# Shaping a minibinder against an adhesin GIN domain protein

The target is an auto-transporter adhesin head GIN domain-containing protein from Flavobacterium.

Target sequence: MTTVSCKSQNLEAKELKNFKLKNLIGNINYFQSYTLVDNLVNIVIIKNPPGSAKNEESGEVSNNLYLSKCEFGELPICKLYLLENFININIVKVYEDKKNIKIDITSGNFNQRKSNTILISLN

Starting binder: SLEELEKKLEELEEKLEKRAEEMIKKESKGLSEEQQIIAALLIGVGYAHKYERDAKKIIEEFKKNN

Co-folded model of the target and the binder:
Amino acid sequence: MTTVSCKSQNLEAKELKNFKLKNLIGNINYFQSYTLVDNLVNIVIIKNPPGSAKNEESGEVSNNLYLSKCEFGELPICKLYLLENFININIVKVYEDKKNIKIDITSGNFNQRKSNTILISLN
Amino acid sequence: SLEELEKKLEELEEKLEKRAEEMIKKESKGLSEEQQIIAALLIGVGYAHKYERDAKKIIEEFKKNN
């Protein structure tokens, strides 16, 4: 027995015509889900337009972080959060203790990185 | 039976889809059109994960009884 059958098919993609959806998707820099102890956390980071950073000469753009917190349960209650205007944001760690969801980040210009923790209250 | 399993999974999906739609409407109130799309994305993903968790439980119960 020496035959191996591999089949491939061409799949046709249909273009979406919605301009706002296309622009939004094109500006997503990051999307990740985090399954924590009592919550599911979803994070999307969306790039703002050119000139959005305070340093127009650098050509850097800011990003906004959107987050949902969905509690585990029979019918999850989801809450949405927005944090605006990060430069070169990187998600380091997402975790939960009894009081907060914690998101450790770094941000800032290439030569001037800083670290912060975003706190989302569980109550 | 497999027919009962499929029915339970369909009922779960319809329940969660309806609830997700309600939550998206509630959380999107007052948001821009682009933010409404973001809300639908983030809440929709949350409910998809809930479906996955609950569907696994239903499947495991089916395996125990069959």
């Amino acid at each position: 027995m020496t035959t191996v059958s591999c089949k491939s098919q061409n799949l046709e993609a249909k273009e979406l015509k919605n301009f706002k959806l296309k622009n939004l998707i094109g500006n997503i820099n990051y999307f990740q889900s985090y399954t924590l102890v009592d919550n599911l956390v979803n994070i999307v980071i969306i790039k703002n337009p050119p000139g959005s950073a305070k340093n127009e000469e650098s050509g850097e753009v800011s990003n906004n972080l959107y987050l949902s917190k969905c509690e585990f349960g029979e019918l999850p209650i989801c809450k949405l959060y927005l944090l605006e205007n990060f430069i070169n944001i990187n998600i380091v760690k997402v975790y939960e203790d009894k009081k907060n969801i914690k998101i450790d980040i770094t941000s800032g210009n290439f030569n001037q990185r800083k670290s912060n923790t975003i706190l989302i209250s569980l109550n | 039976s497999l027919e009962e399993l499929e029915k339970k999974l369909e009922e779960l999906e319809e329940k969660l889809e309806k609830r997700a739609e309600e939550m998206i409407k509630k959380e999107s109130k007052g948001l821009s059109e682009e933010q409404q799309i973001i809300a639908a994305l983030l809440i929709g993903v949350g409910y998809a994960h809930k479906y996955e968790r609950d569907a696994k439980k239903i499947i495991e119960e089916f395996k125990k009884n069959n």

Every structure here is computer-generated, and every effect on binding is predicted from those structures rather than measured.

## Polar and charged contacts along the two helices

The first candidate alters the binder by A20K+V45N. Its predicted grip stays about that of the starting design, which remains the reference, meaning the best design so far. Position 20, on helix 1, makes no lasting target contact as alanine or lysine. On helix 2, N45 lies against target F31 and N42 as valine does, and adds hydrogen bonds to target S33 and N42. These may only repay the cost of stripping water from the amide.

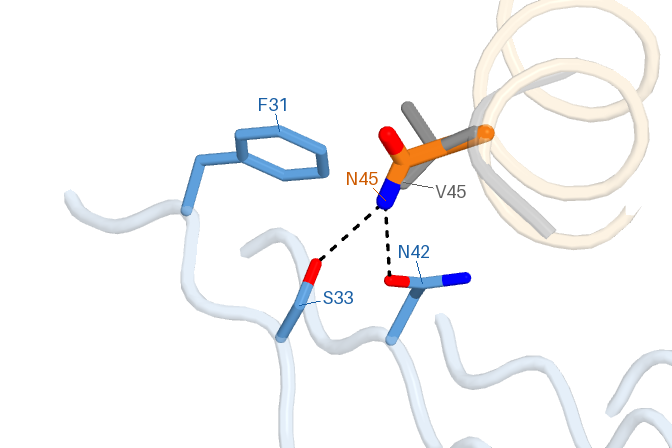
V45N beside target F31, S33 and N42, with the old side chain gray, the new one orange and target residues blue. Throughout, dashed lines are the polar contacts of just the one model drawn; some don't hold up in repeat predictions, and the text doesn't count them.

R19L+E34Q appears to have little effect on predicted binding. Leucine at 19 keeps the arginine's contact with target L75, while Q34 settles against target L24, which the glutamate only grazes. Both mutations remove a charge, but neither charge forms a salt bridge with the target in the reference.

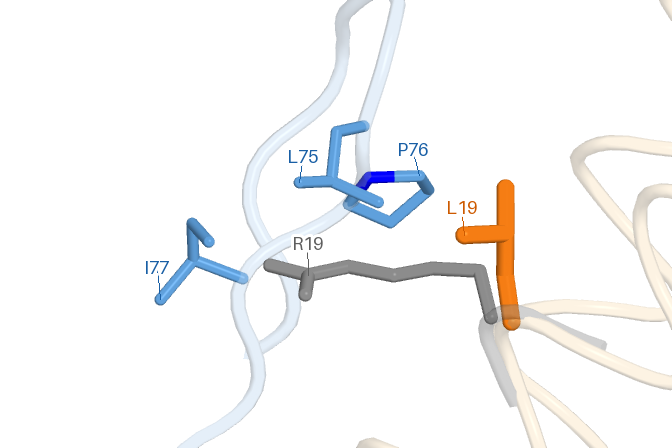
R19L near target L75, P76 and I77.

The computed binding outcome for A39T+Y47R, against the reference, is a large loss. In the reference, binder A39 just brushes target L80, while Y47 rests on target P76 and C78 and hydrogen-bonds to the P76 backbone. The candidate cannot be placed reliably on the target. Threonine may crowd its site, or arginine may suit the nonpolar patch poorly; the two effects cannot be separated.

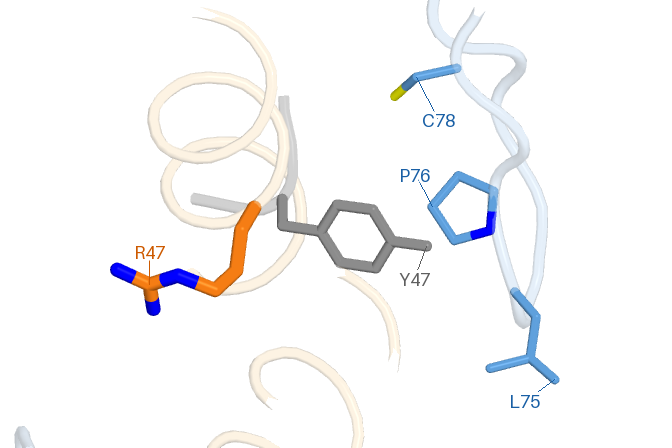
Y47R with target L75, P76 and C78.

As I read the prediction, E33D is a non-event for binding. The shorter acid still touches target K20 and keeps the salt bridge, so either length seems to serve. Binder I38 loses contact with target I46 at no evident cost. The starting design is still the reference.

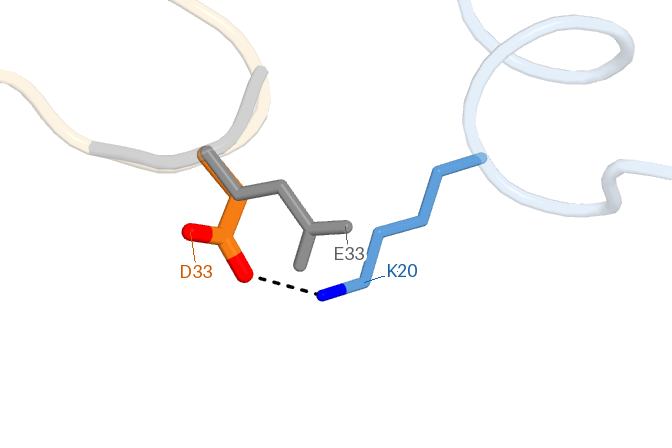
E33D next to target K20.

## The middle of helix 2 and the target's strands

The binder is next altered by Q35E+V45N+G46F. Its modelled grip tightens, and this candidate becomes the reference. Glycine at 46 hardly reaches the target, whereas phenylalanine spreads across target L40, C70, E71, F72, P76 and C78. N45 again hydrogen-bonds to target S33 and N42, while E35 gives up the glutamine's hydrogen bond and packing with target Y66. Filling a largely nonpolar space with a ring is the likeliest source of the gain, though this candidate does not isolate it.

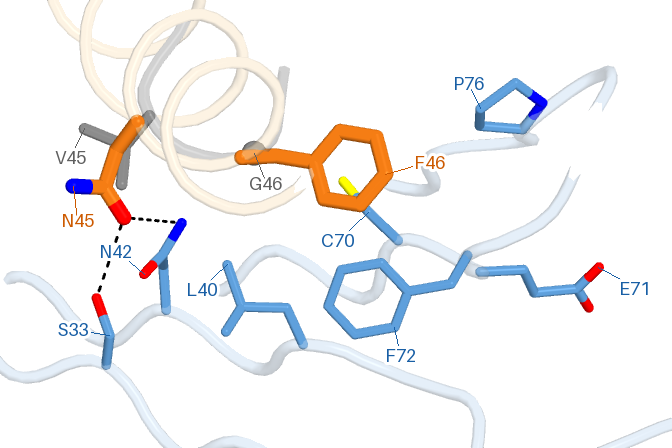
G46F and V45N among target S33, L40, N42, C70, E71, F72 and P76.

L42M appears to improve predicted binding and is carried into the reference. Both residues make a backbone hydrogen bond with target N42 and lie against target N42, V44 and S68. Methionine also reaches target Y66 and L67. Its longer, unbranched side chain probably follows the surface of these strands better than leucine can.

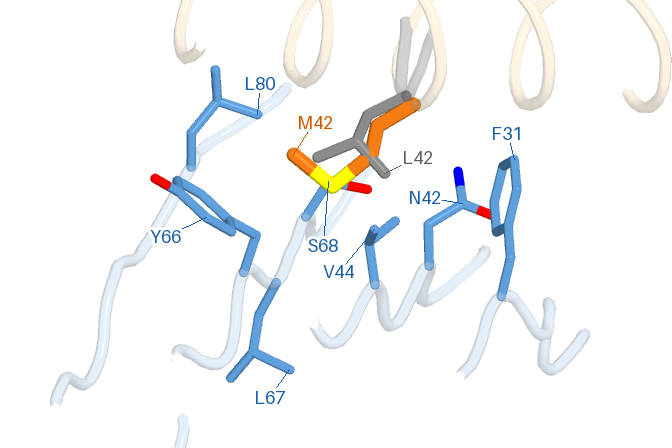
L42M with target N42, V44, Y66, L67 and S68.

Compared with the reference, the predicted binding outcome for E34R+I38F is a heavy loss. Binder E34 only skims target L24, but I38 nestles among target L24, V44, I46 and Y66. No dependable bound arrangement emerges for the candidate. A rigid ring may be too bulky for that hydrophobic site, although the new arginine could share the blame.

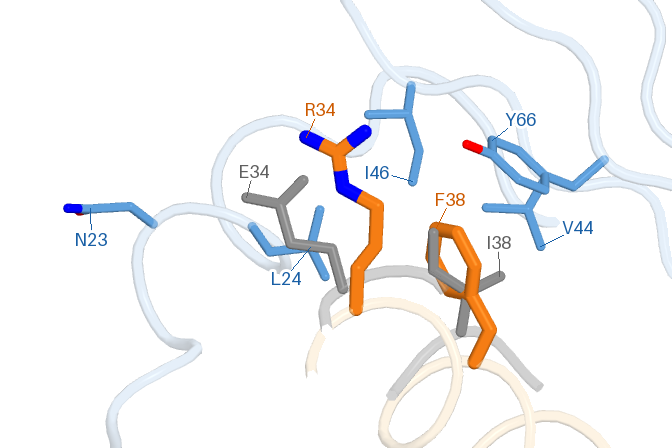
I38F and E34R near target N23, L24, V44, I46 and Y66.

The way I see it, N45Y is a loss for predicted binding. Tyrosine keeps the contact with target F31 and lies against target S33 and L40, but the asparagine's hydrogen bonds to target S33 and N42 disappear. Extra packing, including some by binder I43 and H49, does not compensate. This partly polar spot seems to prefer a compact side chain.

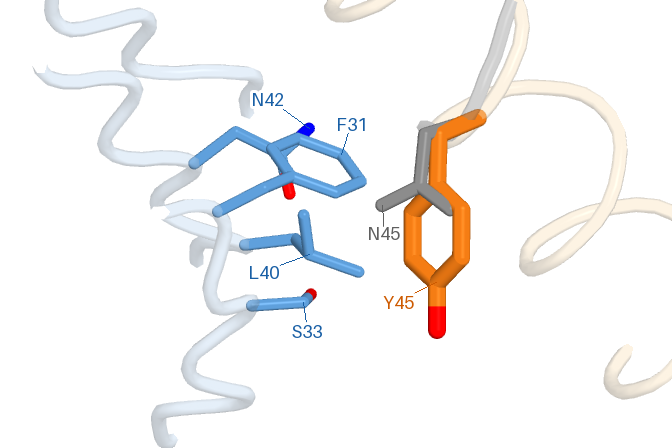
N45Y beside target F31, S33, L40 and N42.

## Helix 1 and the rim of the interface

The binder is altered by E27Q, and its expected grip is left much as it was. Glutamine keeps the contact with target L80 and adds a hydrogen bond to the backbone of target C78. A bond at the rim competes with water, which may explain why it brings no clear benefit. The reference keeps E27.

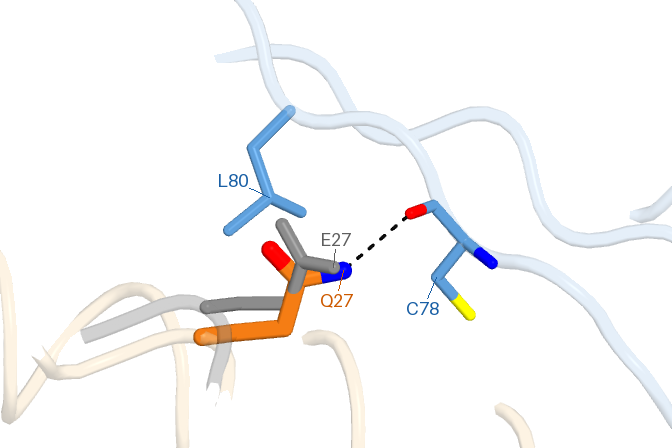
E27Q with target C78 and L80.

E27H+K50Y appears to impair modelled binding. H27 retains target L80 and gains both packing and a backbone hydrogen bond at target C78. Y50, like the lysine, touches target F72 and P76 and hydrogen-bonds to the backbone of target G73. These contacts do not explain the loss.

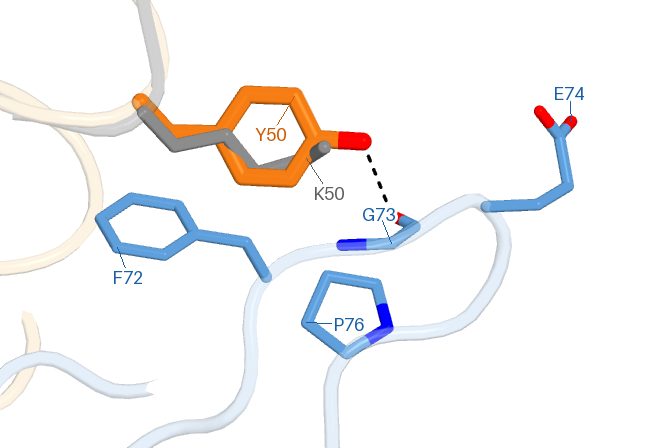
K50Y beside target F72, G73, E74 and P76.

For R19Q+E35D, the computed binding outcome against the reference is a gain, and both mutations are carried forward. Q19 loses the arginine's hydrogen bond to the backbone of target E74 and now scarcely meets the target. E35 touches target Y66 in the outgoing reference, and the shorter D35 adds a hydrogen bond to it. Elsewhere, binder I37 picks up target L21 and binder F46 loses target C78. A better-placed carboxylate is a plausible cause, but neither mutation is tested alone.

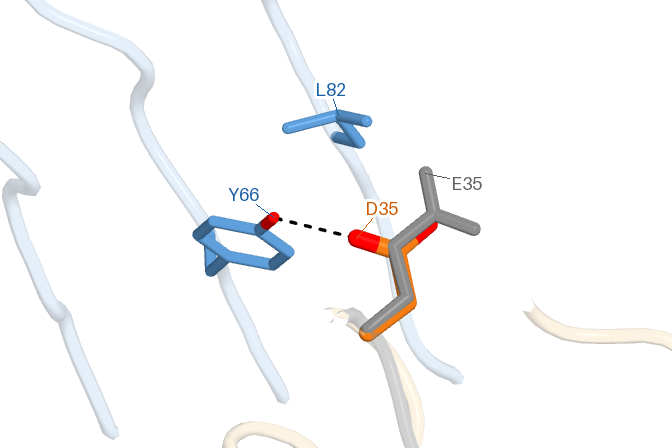
E35D near target Y66 and L82.

## The hydrophobic face of helix 2

By my reading, F46V is a large loss for predicted binding. The phenylalanine spans target L40, C70, E71, F72 and P76; with valine, the binder finds no convincing position on the target. Valine is nonpolar too, but it is probably too short to bridge these strand and loop residues, and its branching is less favorable in a helix.

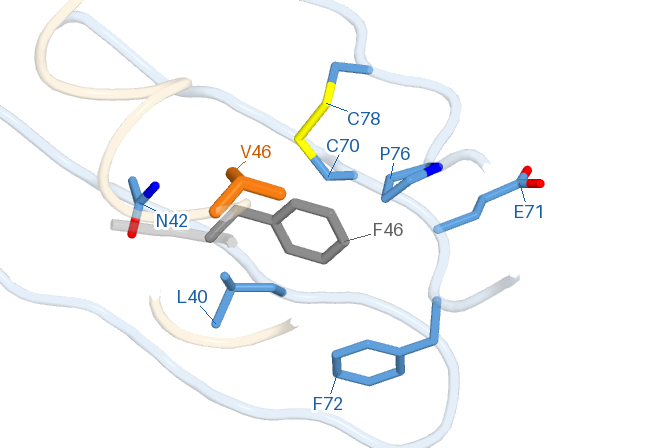
F46V among target L40, C70, E71, F72 and P76.

The binder is altered by L41R, which sharply loosens its predicted grip. L41 sits against the ring of target F31, and the arginine variant gives no trustworthy complex from which to read new contacts. A long, charged side chain is likely to be costly on this nonpolar surface.

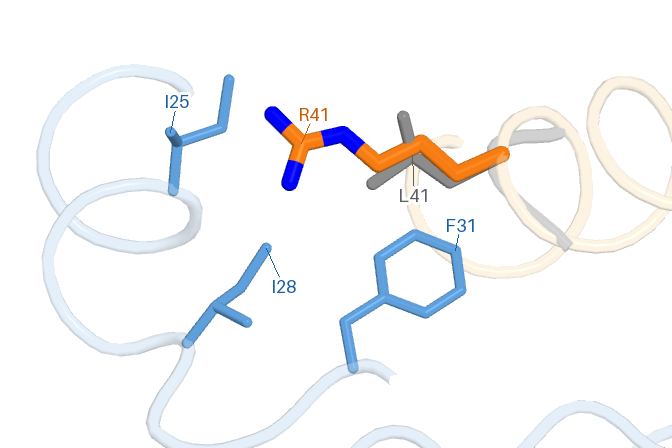
L41R, laid onto the earlier design's pose, near target I25, I28 and F31.

M42A+Y47W appears to impair computed binding severely. Alanine preserves the backbone hydrogen bond with target N42 but surrenders all of methionine's packing against target N42, V44, Y66, L67 and S68. W47 touches target P76 just as the tyrosine does. The contacts point to the emptied space at binder position 42, though a cost from tryptophan cannot be excluded.

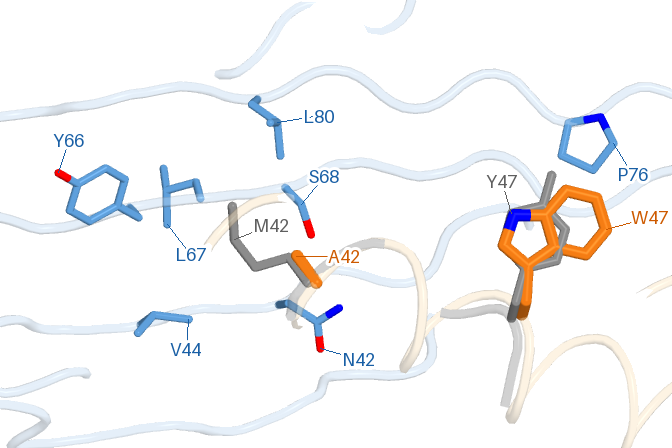
M42A and Y47W with target N42, V44, Y66, L67, S68 and P76.

Set against the reference, the modelled binding outcome for F46A is a large loss. Alanine reaches only target C70, leaving target L40, E71, F72 and P76 without the ring. Other contacts slip as well: binder I37, I38 and K50 lose target L21, V44 and F72, respectively. This suggests that the phenylalanine helps seat the whole helix.

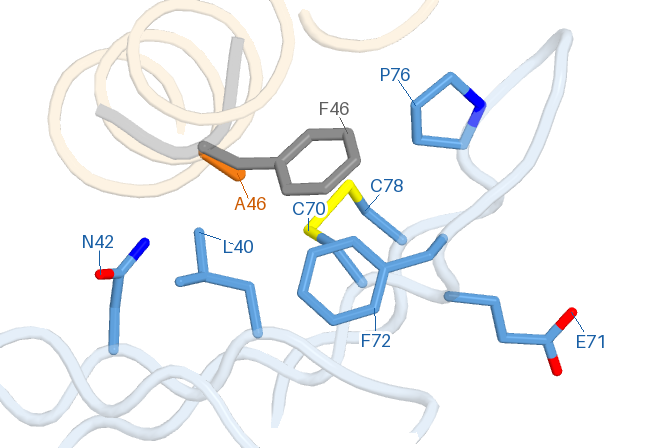
F46A beside target L40, C70, E71, F72 and P76.

I take I37R+F46V to be a major loss for predicted binding. In the reference, I37 lies against target L21 and L24, and F46 covers the patch around target F72. The candidate's placement is too uncertain to interpret. Since F46V is already very damaging alone, we learn little about arginine at 37.

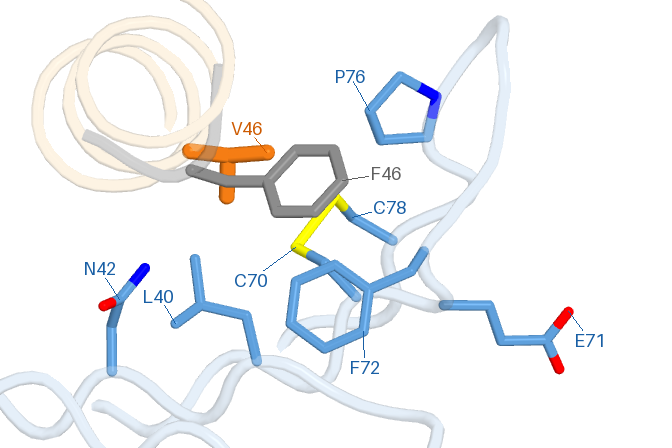
F46V, from I37R+F46V, with target L40, C70, E71, F72 and P76.

## Binder position 27 and the patch around target V44

The binder is altered by E27L+E33I+I38L, and its expected grip loosens. L27 rests on target C78 and L80, which the glutamate only brushes in this reference, and binder position 33 hardly meets target K20 either way. L38 keeps target L24, I46 and Y66 but misses V44. Leucine's different branching may fit less well there, although any of the three mutations could contribute.

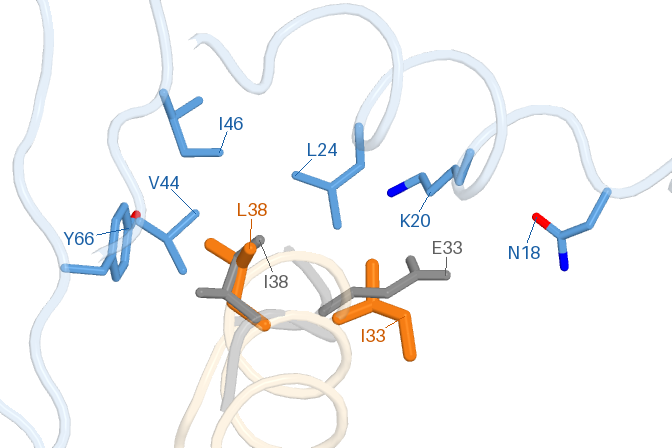
I38L and E33I near target K20, L24, V44, I46 and Y66.

E27Y+M42L appears to impair predicted binding. Y27 lies against target C78 and L80 and hydrogen-bonds to the C78 backbone. Leucine at 42 gives up target Y66 and L67, while binder D35 loses its packing with target Y66 and binder I38 loses target V44. The earlier gain from L42M alone makes its reversal the likely cause.

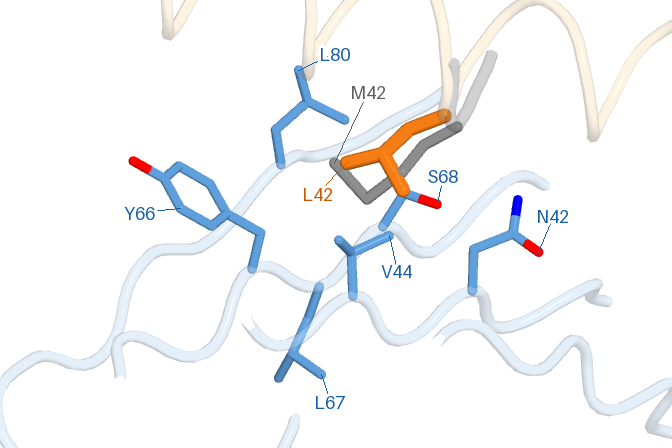
M42L with target N42, V44, Y66, L67 and S68.

## The interface as a whole

The best design carries R19Q+Q35D+L42M+V45N+G46F relative to the start. It is predicted to bind far better than the starting design, and its interface is modelled with confidence.

Final binder: SLEELEKKLEELEEKLEKQAEEMIKKESKGLSEEDQIIAALMIGNFYAHKYERDAKKIIEEFKKNN

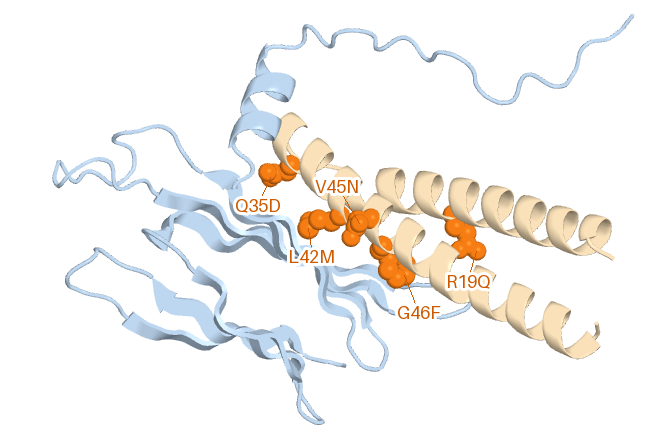
The whole final complex, with the target pale blue, the binder pale orange and side chains that differ from the start as orange spheres.

The predictions favor a binder whose helix 2 carries the interface on a hydrophobic face. Single mutations give the firmest support to a large aromatic residue at 46, where phenylalanine spans target L40, C70, F72 and P76; a long, flexible methionine at 42, reaching target Y66 and L67; and a nonpolar leucine at 41 against target F31. Isoleucines at 37 and 38 extend this face toward target L21, L24 and V44, though they are changed only in combinations.

Around that face, the favored design places compact polar residues, with N45 bonding to target S33 and N42 and D35 to target Y66, although neither is shown to help alone. It also retains Y47 and K50 against the target loop around P76. Binder positions 19, 27, 33 and 34 tolerate some substitutions, and added contacts at 27 bring no evident gain.

The predictions argue against shrinking binder position 46, putting arginine at 41 or placing a bulky tyrosine at 45. With less certainty, they also disfavor cutting 42 down to alanine or reshaping the isoleucine at 38.